# Mutating a minibinder against a bAvd-like domain

## The starting design

The starting design was a 64-residue minibinder with three helices. Its target was a bAvd-like domain-containing protein from Gammaproteobacteria.

Target sequence: MNQEDLQIRLKVEEMIHYGYAALRQFPKSEKHVLSAEIRQCMYRILRLVIVCNRRYYKKTTMQDLDSELDLLRSLVRLSKELGFLPFKQYEVWSRHNDQIGRYLGKWMQWMKQEAARRQAVSKGQGR

Starting binder: DNVFGLFSSAEVLRAAREMARIVLAKEKGRPLTEEPTRKELAELLSDPEFMELFRKYLREKAKQ

Predicted starting complex, target first:
């Protein structure tokens, strides 16, 4: 029933594997600055996906996930602009993030449709 | 050019939060000491107008 749920988690895990490898190339001095910020952001995204899968009412968690993904996009772009991330790796990492965004958008759309159907059923029953 | 290259990442991240405080104080009438939330930073860092203001802010700091 919730195939977008499974897909988005798999894509997030794939993105984290790529991102972790990219972060290893950052200067050692960044371990506690930009690298830490990005790592924290990636793990917050995974945590939000896991929490979202377990909640009945998902709207706030999905909004937080969407916002966190946008923050990651910005930090990855900043890494490229600061010279820590080669353009090719920026493109690959961005493609991972864009794919997660597309799955999240489908999941949010499905949840809106499901909420509307439940509301229509409840309204029909309460006549 | 690429003004970010003139600063450490710590300086850039601190400046981003500083600009976010200024912009949000002006837009929402809140104290300059109020830190932006992660959601607010995500929105602002994705906004081209904010990024241009942020780059201008860094250029001015680089002249000091």

The binder lay across a mostly helical surface where leucines sat among charged residues. In its N-terminal loop, Asn2 hydrogen-bonded to the backbone of target Glu81, and Phe4 rested against target Leu78, Glu81 and Leu82. From helix 1, Ser9 hydrogen-bonded to target Glu30, Val12 met Leu78, Leu13 met Leu34, and Arg17 formed a salt bridge with Glu37.

In helix 2, Arg38 paired with target Glu68 and lay against Leu71 and the like-charged Arg44. Binder Lys39 touched target Ser67, Ala42 covered Asp70 and Leu71, and Leu45 leaned on Ser74 while its backbone hydrogen-bonded to Arg77. From helix 3, Arg55 formed a salt bridge with target Glu81.

All structures and outcomes here were computed, not measured, with each effect judged by comparing modelled interfaces. Every mutation was made in the binder, starting from the best design so far, called the parent.

## Step 1: Leu53Lys

Leu53Lys left predicted binding essentially unchanged, and the parent stayed. Neither side chain at this helix 3 position made lasting contact with the target, so the added charge had no evident partner.

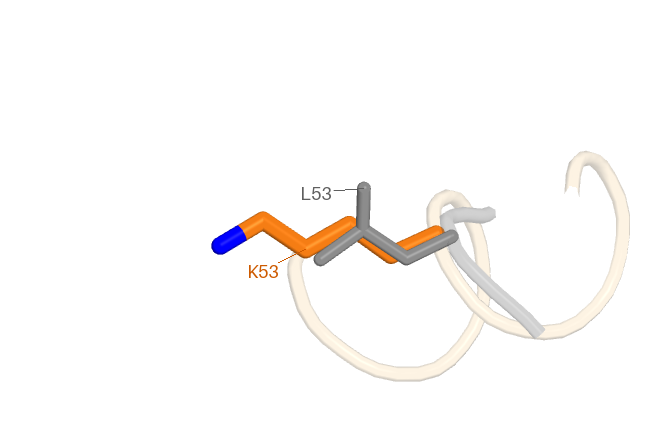
Leu53Lys, with the old side chain gray and the new one orange; target residues, blue in these close-ups, are too distant to appear here. Dashes in these pictures mark polar contacts in a single prediction; the text follows the consensus of the predictions, so the two can differ.

## Step 2: Asn2Asp and Arg38Val

Asn2Asp with Arg38Val was predicted to bind far worse and was dropped. The variant could not be placed reliably on the target. Valine could not reproduce the salt bridge from Arg38 to target Glu68, while aspartate would bring negative charge near target Glu81. Either change might have been responsible.

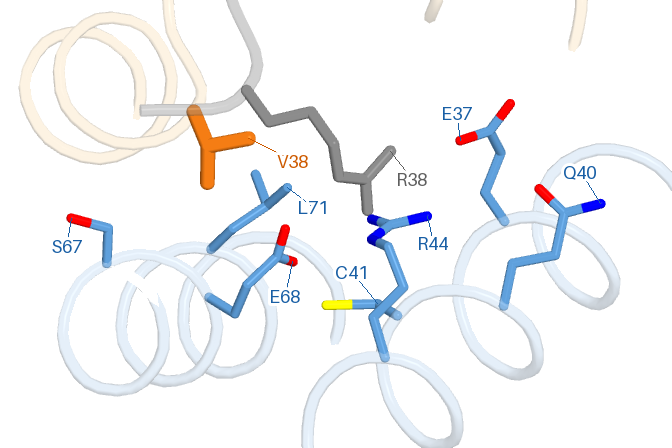
Arg38Val with target Glu37, Arg44, Glu68 and Leu71 among the surrounding residues.

## Step 3: Gly5Leu and Glu49Lys

With Gly5Leu and Glu49Lys, predicted affinity rose, and this variant became the parent. Gly5 had offered no side chain, whereas Leu5 settled against target Leu82. Position 49 in helix 3 engaged nothing before or after, and the bridge from Arg17 to target Glu37 was lost in this model. The new hydrophobic contact was a plausible explanation, although neither mutation was tested alone.

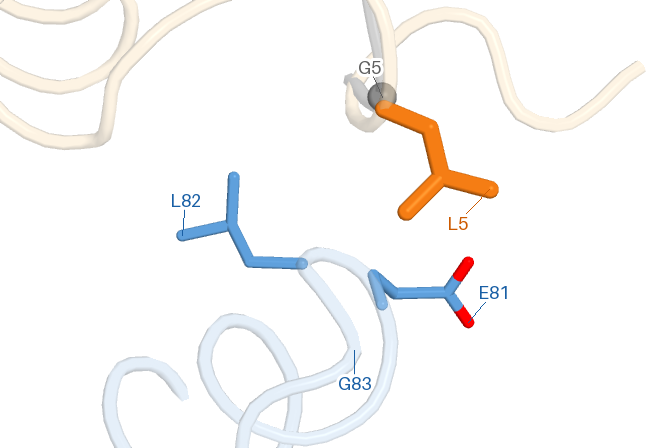
Gly5Leu beside target Glu81, Leu82 and Gly83.

## Step 4: Leu5Ser and Leu13Phe

The calculation strongly disfavored Leu5Ser with Leu13Phe, and the parent was retained. No dependable binding arrangement emerged. Serine removed the nonpolar group that had met target Leu82, and phenylalanine put a rigid ring where Leu13 had met target Leu34. Lost packing, crowding or both could have contributed.

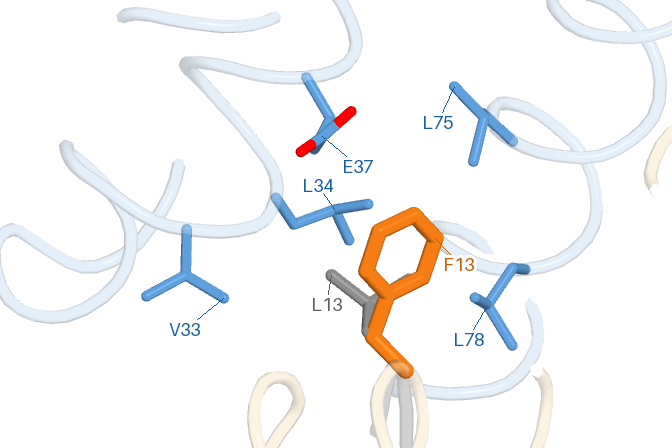
Leu13Phe near target Val33, Leu34, Glu37, Leu75 and Leu78.

## Step 5: Phe7Asn and Arg38Glu

Phe7Asn with Arg38Glu was expected to be a much weaker binder and was discarded. Its position on the target was uncertain. Phe7, in the loop, had only grazed target Leu82, whereas Arg38 had been closely engaged. Glutamate there might have suited target Arg44 but would repel Glu68, making the charge reversal a suspect.

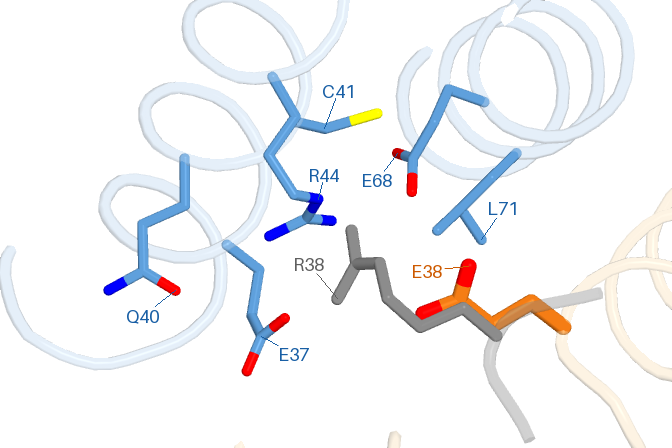
Arg38Glu with target Arg44, Glu68, Leu71 and their neighbors.

## Step 6: Leu13Lys and Ser46Leu

Leu13Lys and Ser46Leu together were predicted to diminish binding sharply, so neither was kept. The modelling produced no convincing complex. Lysine brought a charge to the nonpolar contact with target Leu34. Leucine added hydrophobic bulk in helix 2, where Ser46 had skimmed the polar target residues Asp70, Ser74 and Arg77. Both looked like possible mismatches.

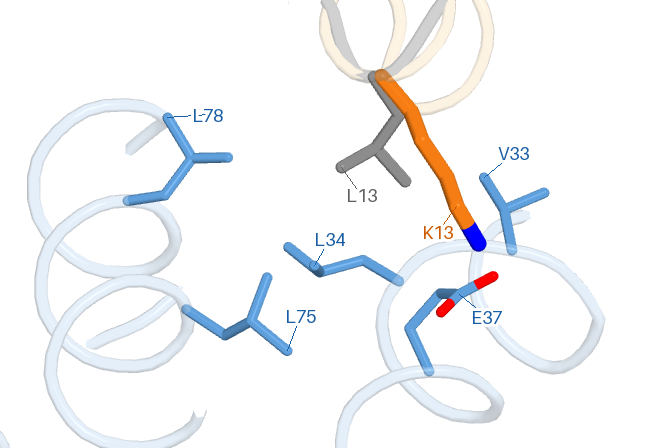
Leu13Lys laid onto the parent's pose, near target Val33, Leu34, Glu37, Leu75 and Leu78.

## Step 7: Leu45Ile and Ser46Met

Predicted affinity fell steeply with Leu45Ile and Ser46Met, and the parent stood. This variant also lacked a reliable placement. Isoleucine branches closer to the backbone than leucine, which might have disturbed the fit against target Ser74 and the backbone hydrogen bond to Arg77. Methionine might equally have crowded the polar surface next to position 46.

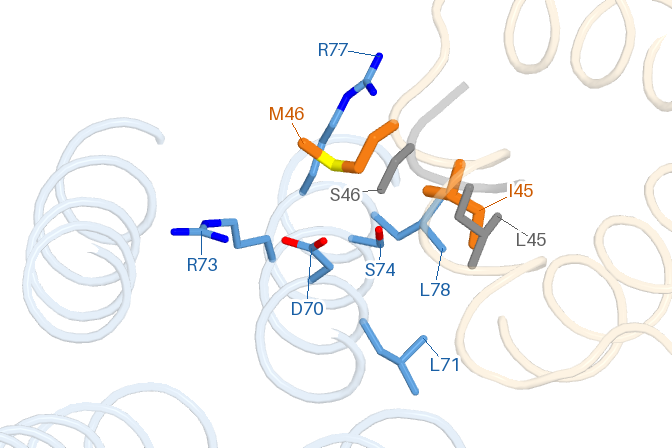
Leu45Ile and Ser46Met facing target Asp70, Leu71, Arg73, Ser74, Arg77 and Leu78.

## Step 8: Phe4Asn and Arg38Glu

Phe4Asn with Arg38Glu was predicted to bind much worse and was set aside. How it would sit on the target was unresolved. Asparagine replaced the ring covering target Leu78, Glu81 and Leu82 with a small polar group, and glutamate again removed the partner of Glu68. The shared mutation with step 5 added to the suspicion of Arg38Glu without isolating it.

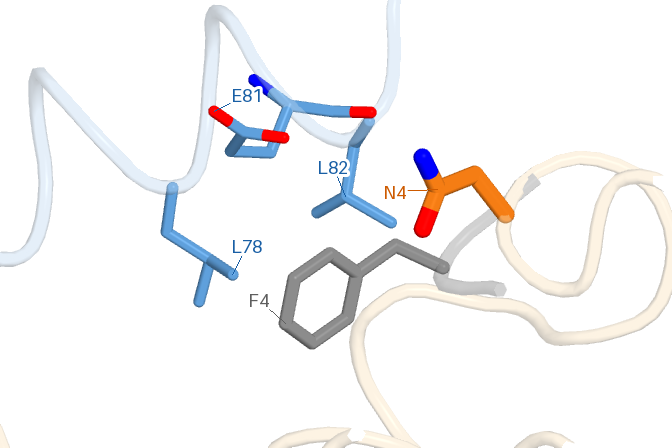
Phe4Asn laid onto the parent's pose, beside target Leu78, Glu81 and Leu82.

## Step 9: Phe4Leu

Phe4Leu was predicted to boost binding and was carried forward. Phenylalanine had rested against target Leu78, Glu81 and Leu82, but leucine kept firm contact only with Glu81. That reduced footprint did not explain the gain. A smaller side chain that was still nonpolar may have let the loop settle more comfortably.

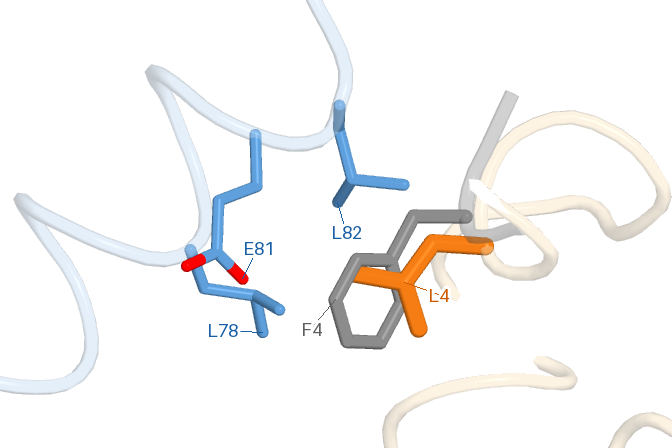
Phe4Leu next to target Leu78, Glu81 and Leu82.

## Step 10: Arg17Asn

Arg17Asn lowered predicted affinity and was not kept. In the current parent, Arg17 once again reached from helix 1 to form a salt bridge with target Glu37. Asparagine, shorter and neutral, made no persistent contact. This single mutation suggested that the reach and positive charge of arginine were useful here.

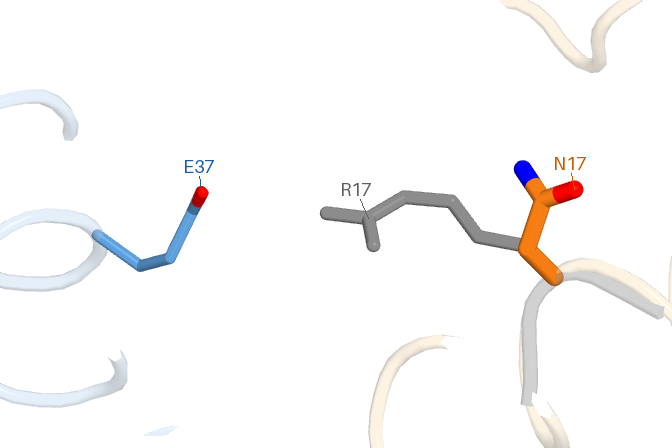
Arg17Asn opposite target Glu37.

## Step 11: Leu5Tyr

The Leu5Tyr variant was expected to be a weaker binder, so leucine stayed. Leu5 had nestled against target Leu82, while tyrosine found no stable contact. The larger, flatter ring apparently could not use the same spot, which supported a role for the leucine introduced in step 3.

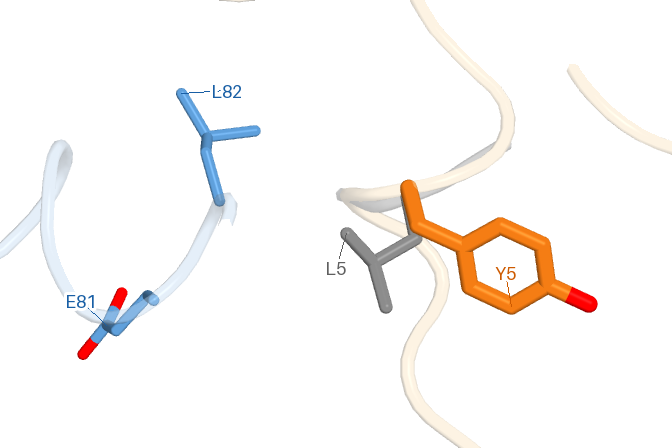
Leu5Tyr near target Glu81 and Leu82.

## Step 12: Glu40Asp

Glu40Asp was favored by the calculation and gave the next parent. The mutation shortened an acidic side chain in helix 2, and neither version engaged the target. Nearby, binder Lys39 lost its contact with target Ser67, and Ala42 lost its contact with Asp70. The helix may have shifted a little, but the contacts did not account for the improvement.

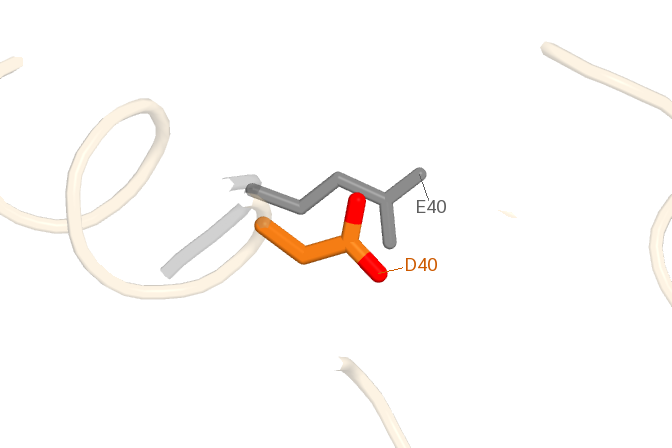
Glu40Asp, with no target residue close enough to be drawn.

## Step 13: Leu13Trp

Leu13Trp was predicted to bind far worse and was rejected. By this stage Leu13 only brushed target Val33 and Glu37. Tryptophan hydrogen-bonded to Glu37 and pressed against both it and Leu75, while binder Ala10 gained contact with target Val33. These additions did not explain the loss. The bulky ring may have strained the seating of helix 1.

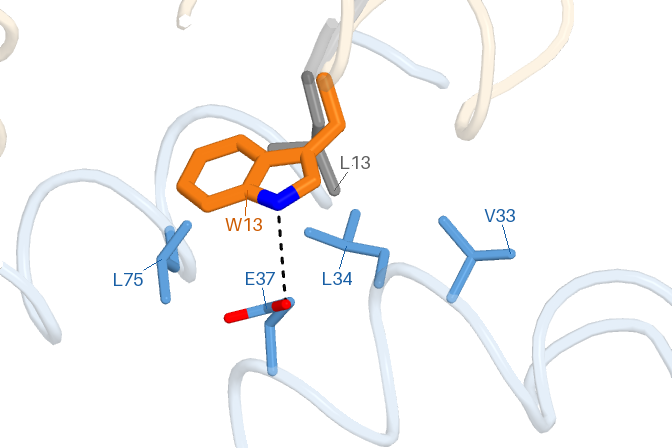
Leu13Trp among target Val33, Leu34, Glu37 and Leu75.

## Step 14: Ser8Thr and Ala15Tyr

Predicted affinity rose with Ser8Thr and Ala15Tyr, and both entered the parent. Neither position 8, in the loop, nor position 15, in helix 1, held a contact with the target before or after. An effect on the binder's own shape was possible, but the interface offered no explanation and neither mutation could be credited alone.

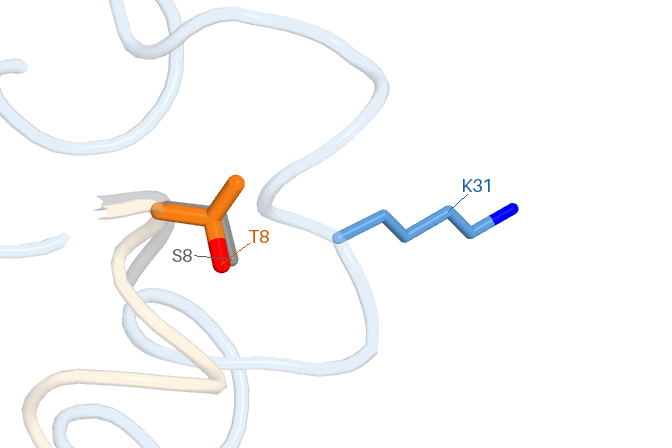
Ser8Thr in the vicinity of target Lys31.

## Step 15: Leu4Glu

Leu4Glu was predicted to diminish binding greatly, and leucine was retained. In this parent, Leu4 lightly touched target Leu78, Glu81 and Leu82. Glutamate placed a negative charge close to Glu81, so repulsion was a likely cause. Even a position with light contact was sensitive to the charge it carried.

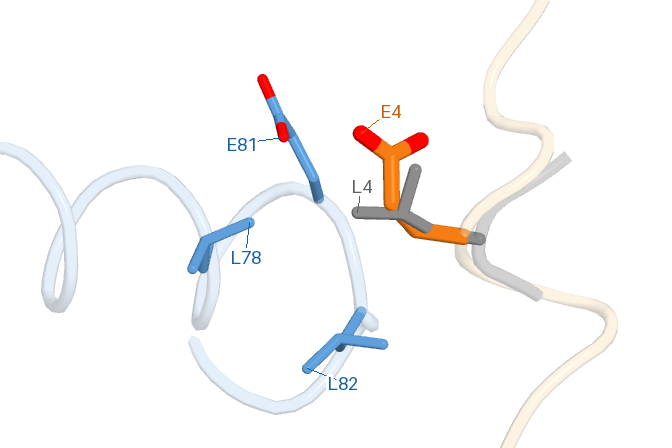
Leu4Glu beside target Leu78, Glu81 and Leu82.

## Step 16: Arg38Gln and Ser46Tyr

Arg38Gln with Ser46Tyr was heavily disfavored by the calculation and went no further. Glutamine removed the like-charge pairing with target Arg44 but lost the Glu68 salt bridge, only skimming those residues, Glu37 and Leu71. Tyr46 lay against target Asp70 and Arg73, where serine had just grazed Ser74.

Elsewhere, binder Lys39 lost the salt bridge to target Asp64 that it had made in the parent. Leu45 traded its packing against target Ser74 for a backbone hydrogen bond, and binder Arg55 came near the like-charged target Arg77. Helix 2 appeared to have been reseated, by either mutation or both.

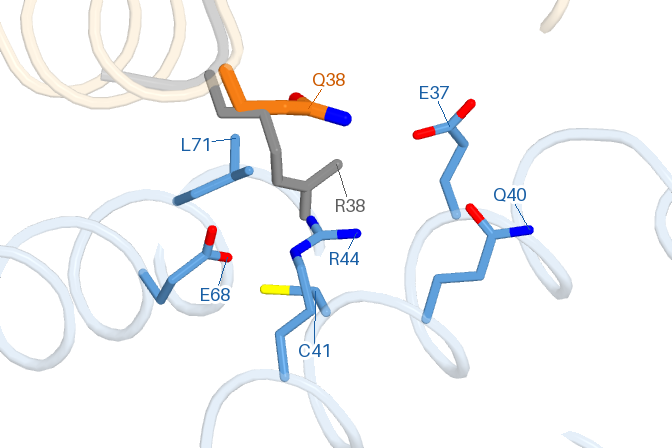
Arg38Gln with target Glu37, Arg44, Glu68 and Leu71 among its neighbors.

## Step 17: Val12Leu and Arg38His

Val12Leu with Arg38His was expected to be a far weaker binder, leaving the parent in place. No trustworthy bound structure was obtained. Leucine enlarged the side chain that met target Leu78. Histidine, shorter than arginine and mostly neutral, was unlikely to preserve the bridge to target Glu68. Their separate effects remained unknown.

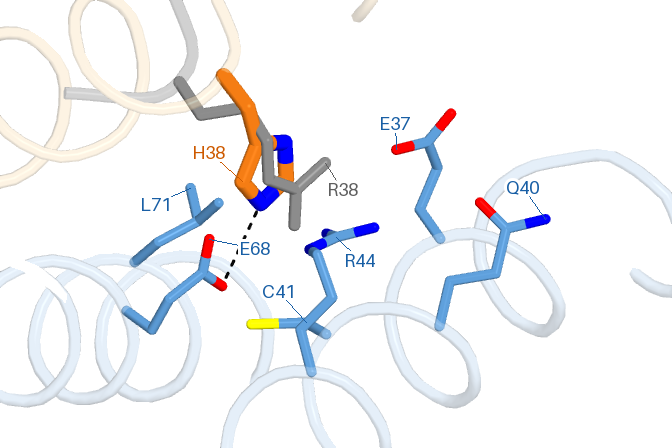
Arg38His near target Glu37, Gln40, Cys41, Arg44, Glu68 and Leu71.

## The final design

The best design came from step 14 and carried Phe4Leu, Gly5Leu, Ser8Thr, Ala15Tyr, Glu40Asp and Glu49Lys. It was predicted to bind far better than the start, with a confidently modelled interface.

Final binder: DNVLLLFTSAEVLRYAREMARIVLAKEKGRPLTEEPTRKDLAELLSDPKFMELFRKYLREKAKQ

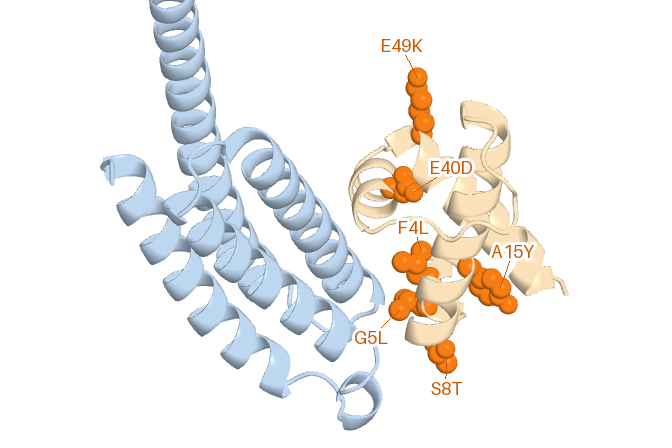
The final complex, with the target pale blue, the binder pale orange and the side chains that differ from the start as orange spheres.

## What this target wants

The predictions favored moderately sized nonpolar side chains around target Leu78 and Leu82. Binder Leu5 met Leu82, Val12 met Leu78, and leucine was the preferred residue tried at position 4. Binder Asn2 hydrogen-bonded to the backbone of target Glu81, while Ser9 hydrogen-bonded to Glu30 and touched Phe84. Small Ala42 fitted against target Ser67 and Leu71, with Leu45 against Ser74.

They also favored long, positive side chains opposite the target's acids: Arg17 for Glu37, Arg38 for Glu68 and Lys39 for Asp64. Only Arg17 was tested alone, and Lys39 was never mutated. Every variant replacing Arg38 fared much worse in the calculation, despite that residue's closeness to target Arg44, although each carried a second mutation.

The clearest things to avoid were glutamate at binder position 4, tyrosine at 5, tryptophan at 13 and asparagine at 17. Larger residues at 46 were also disfavored, though only in pairs. Added contacts did not guarantee better predicted binding, and some gains came from positions that did not engage the target.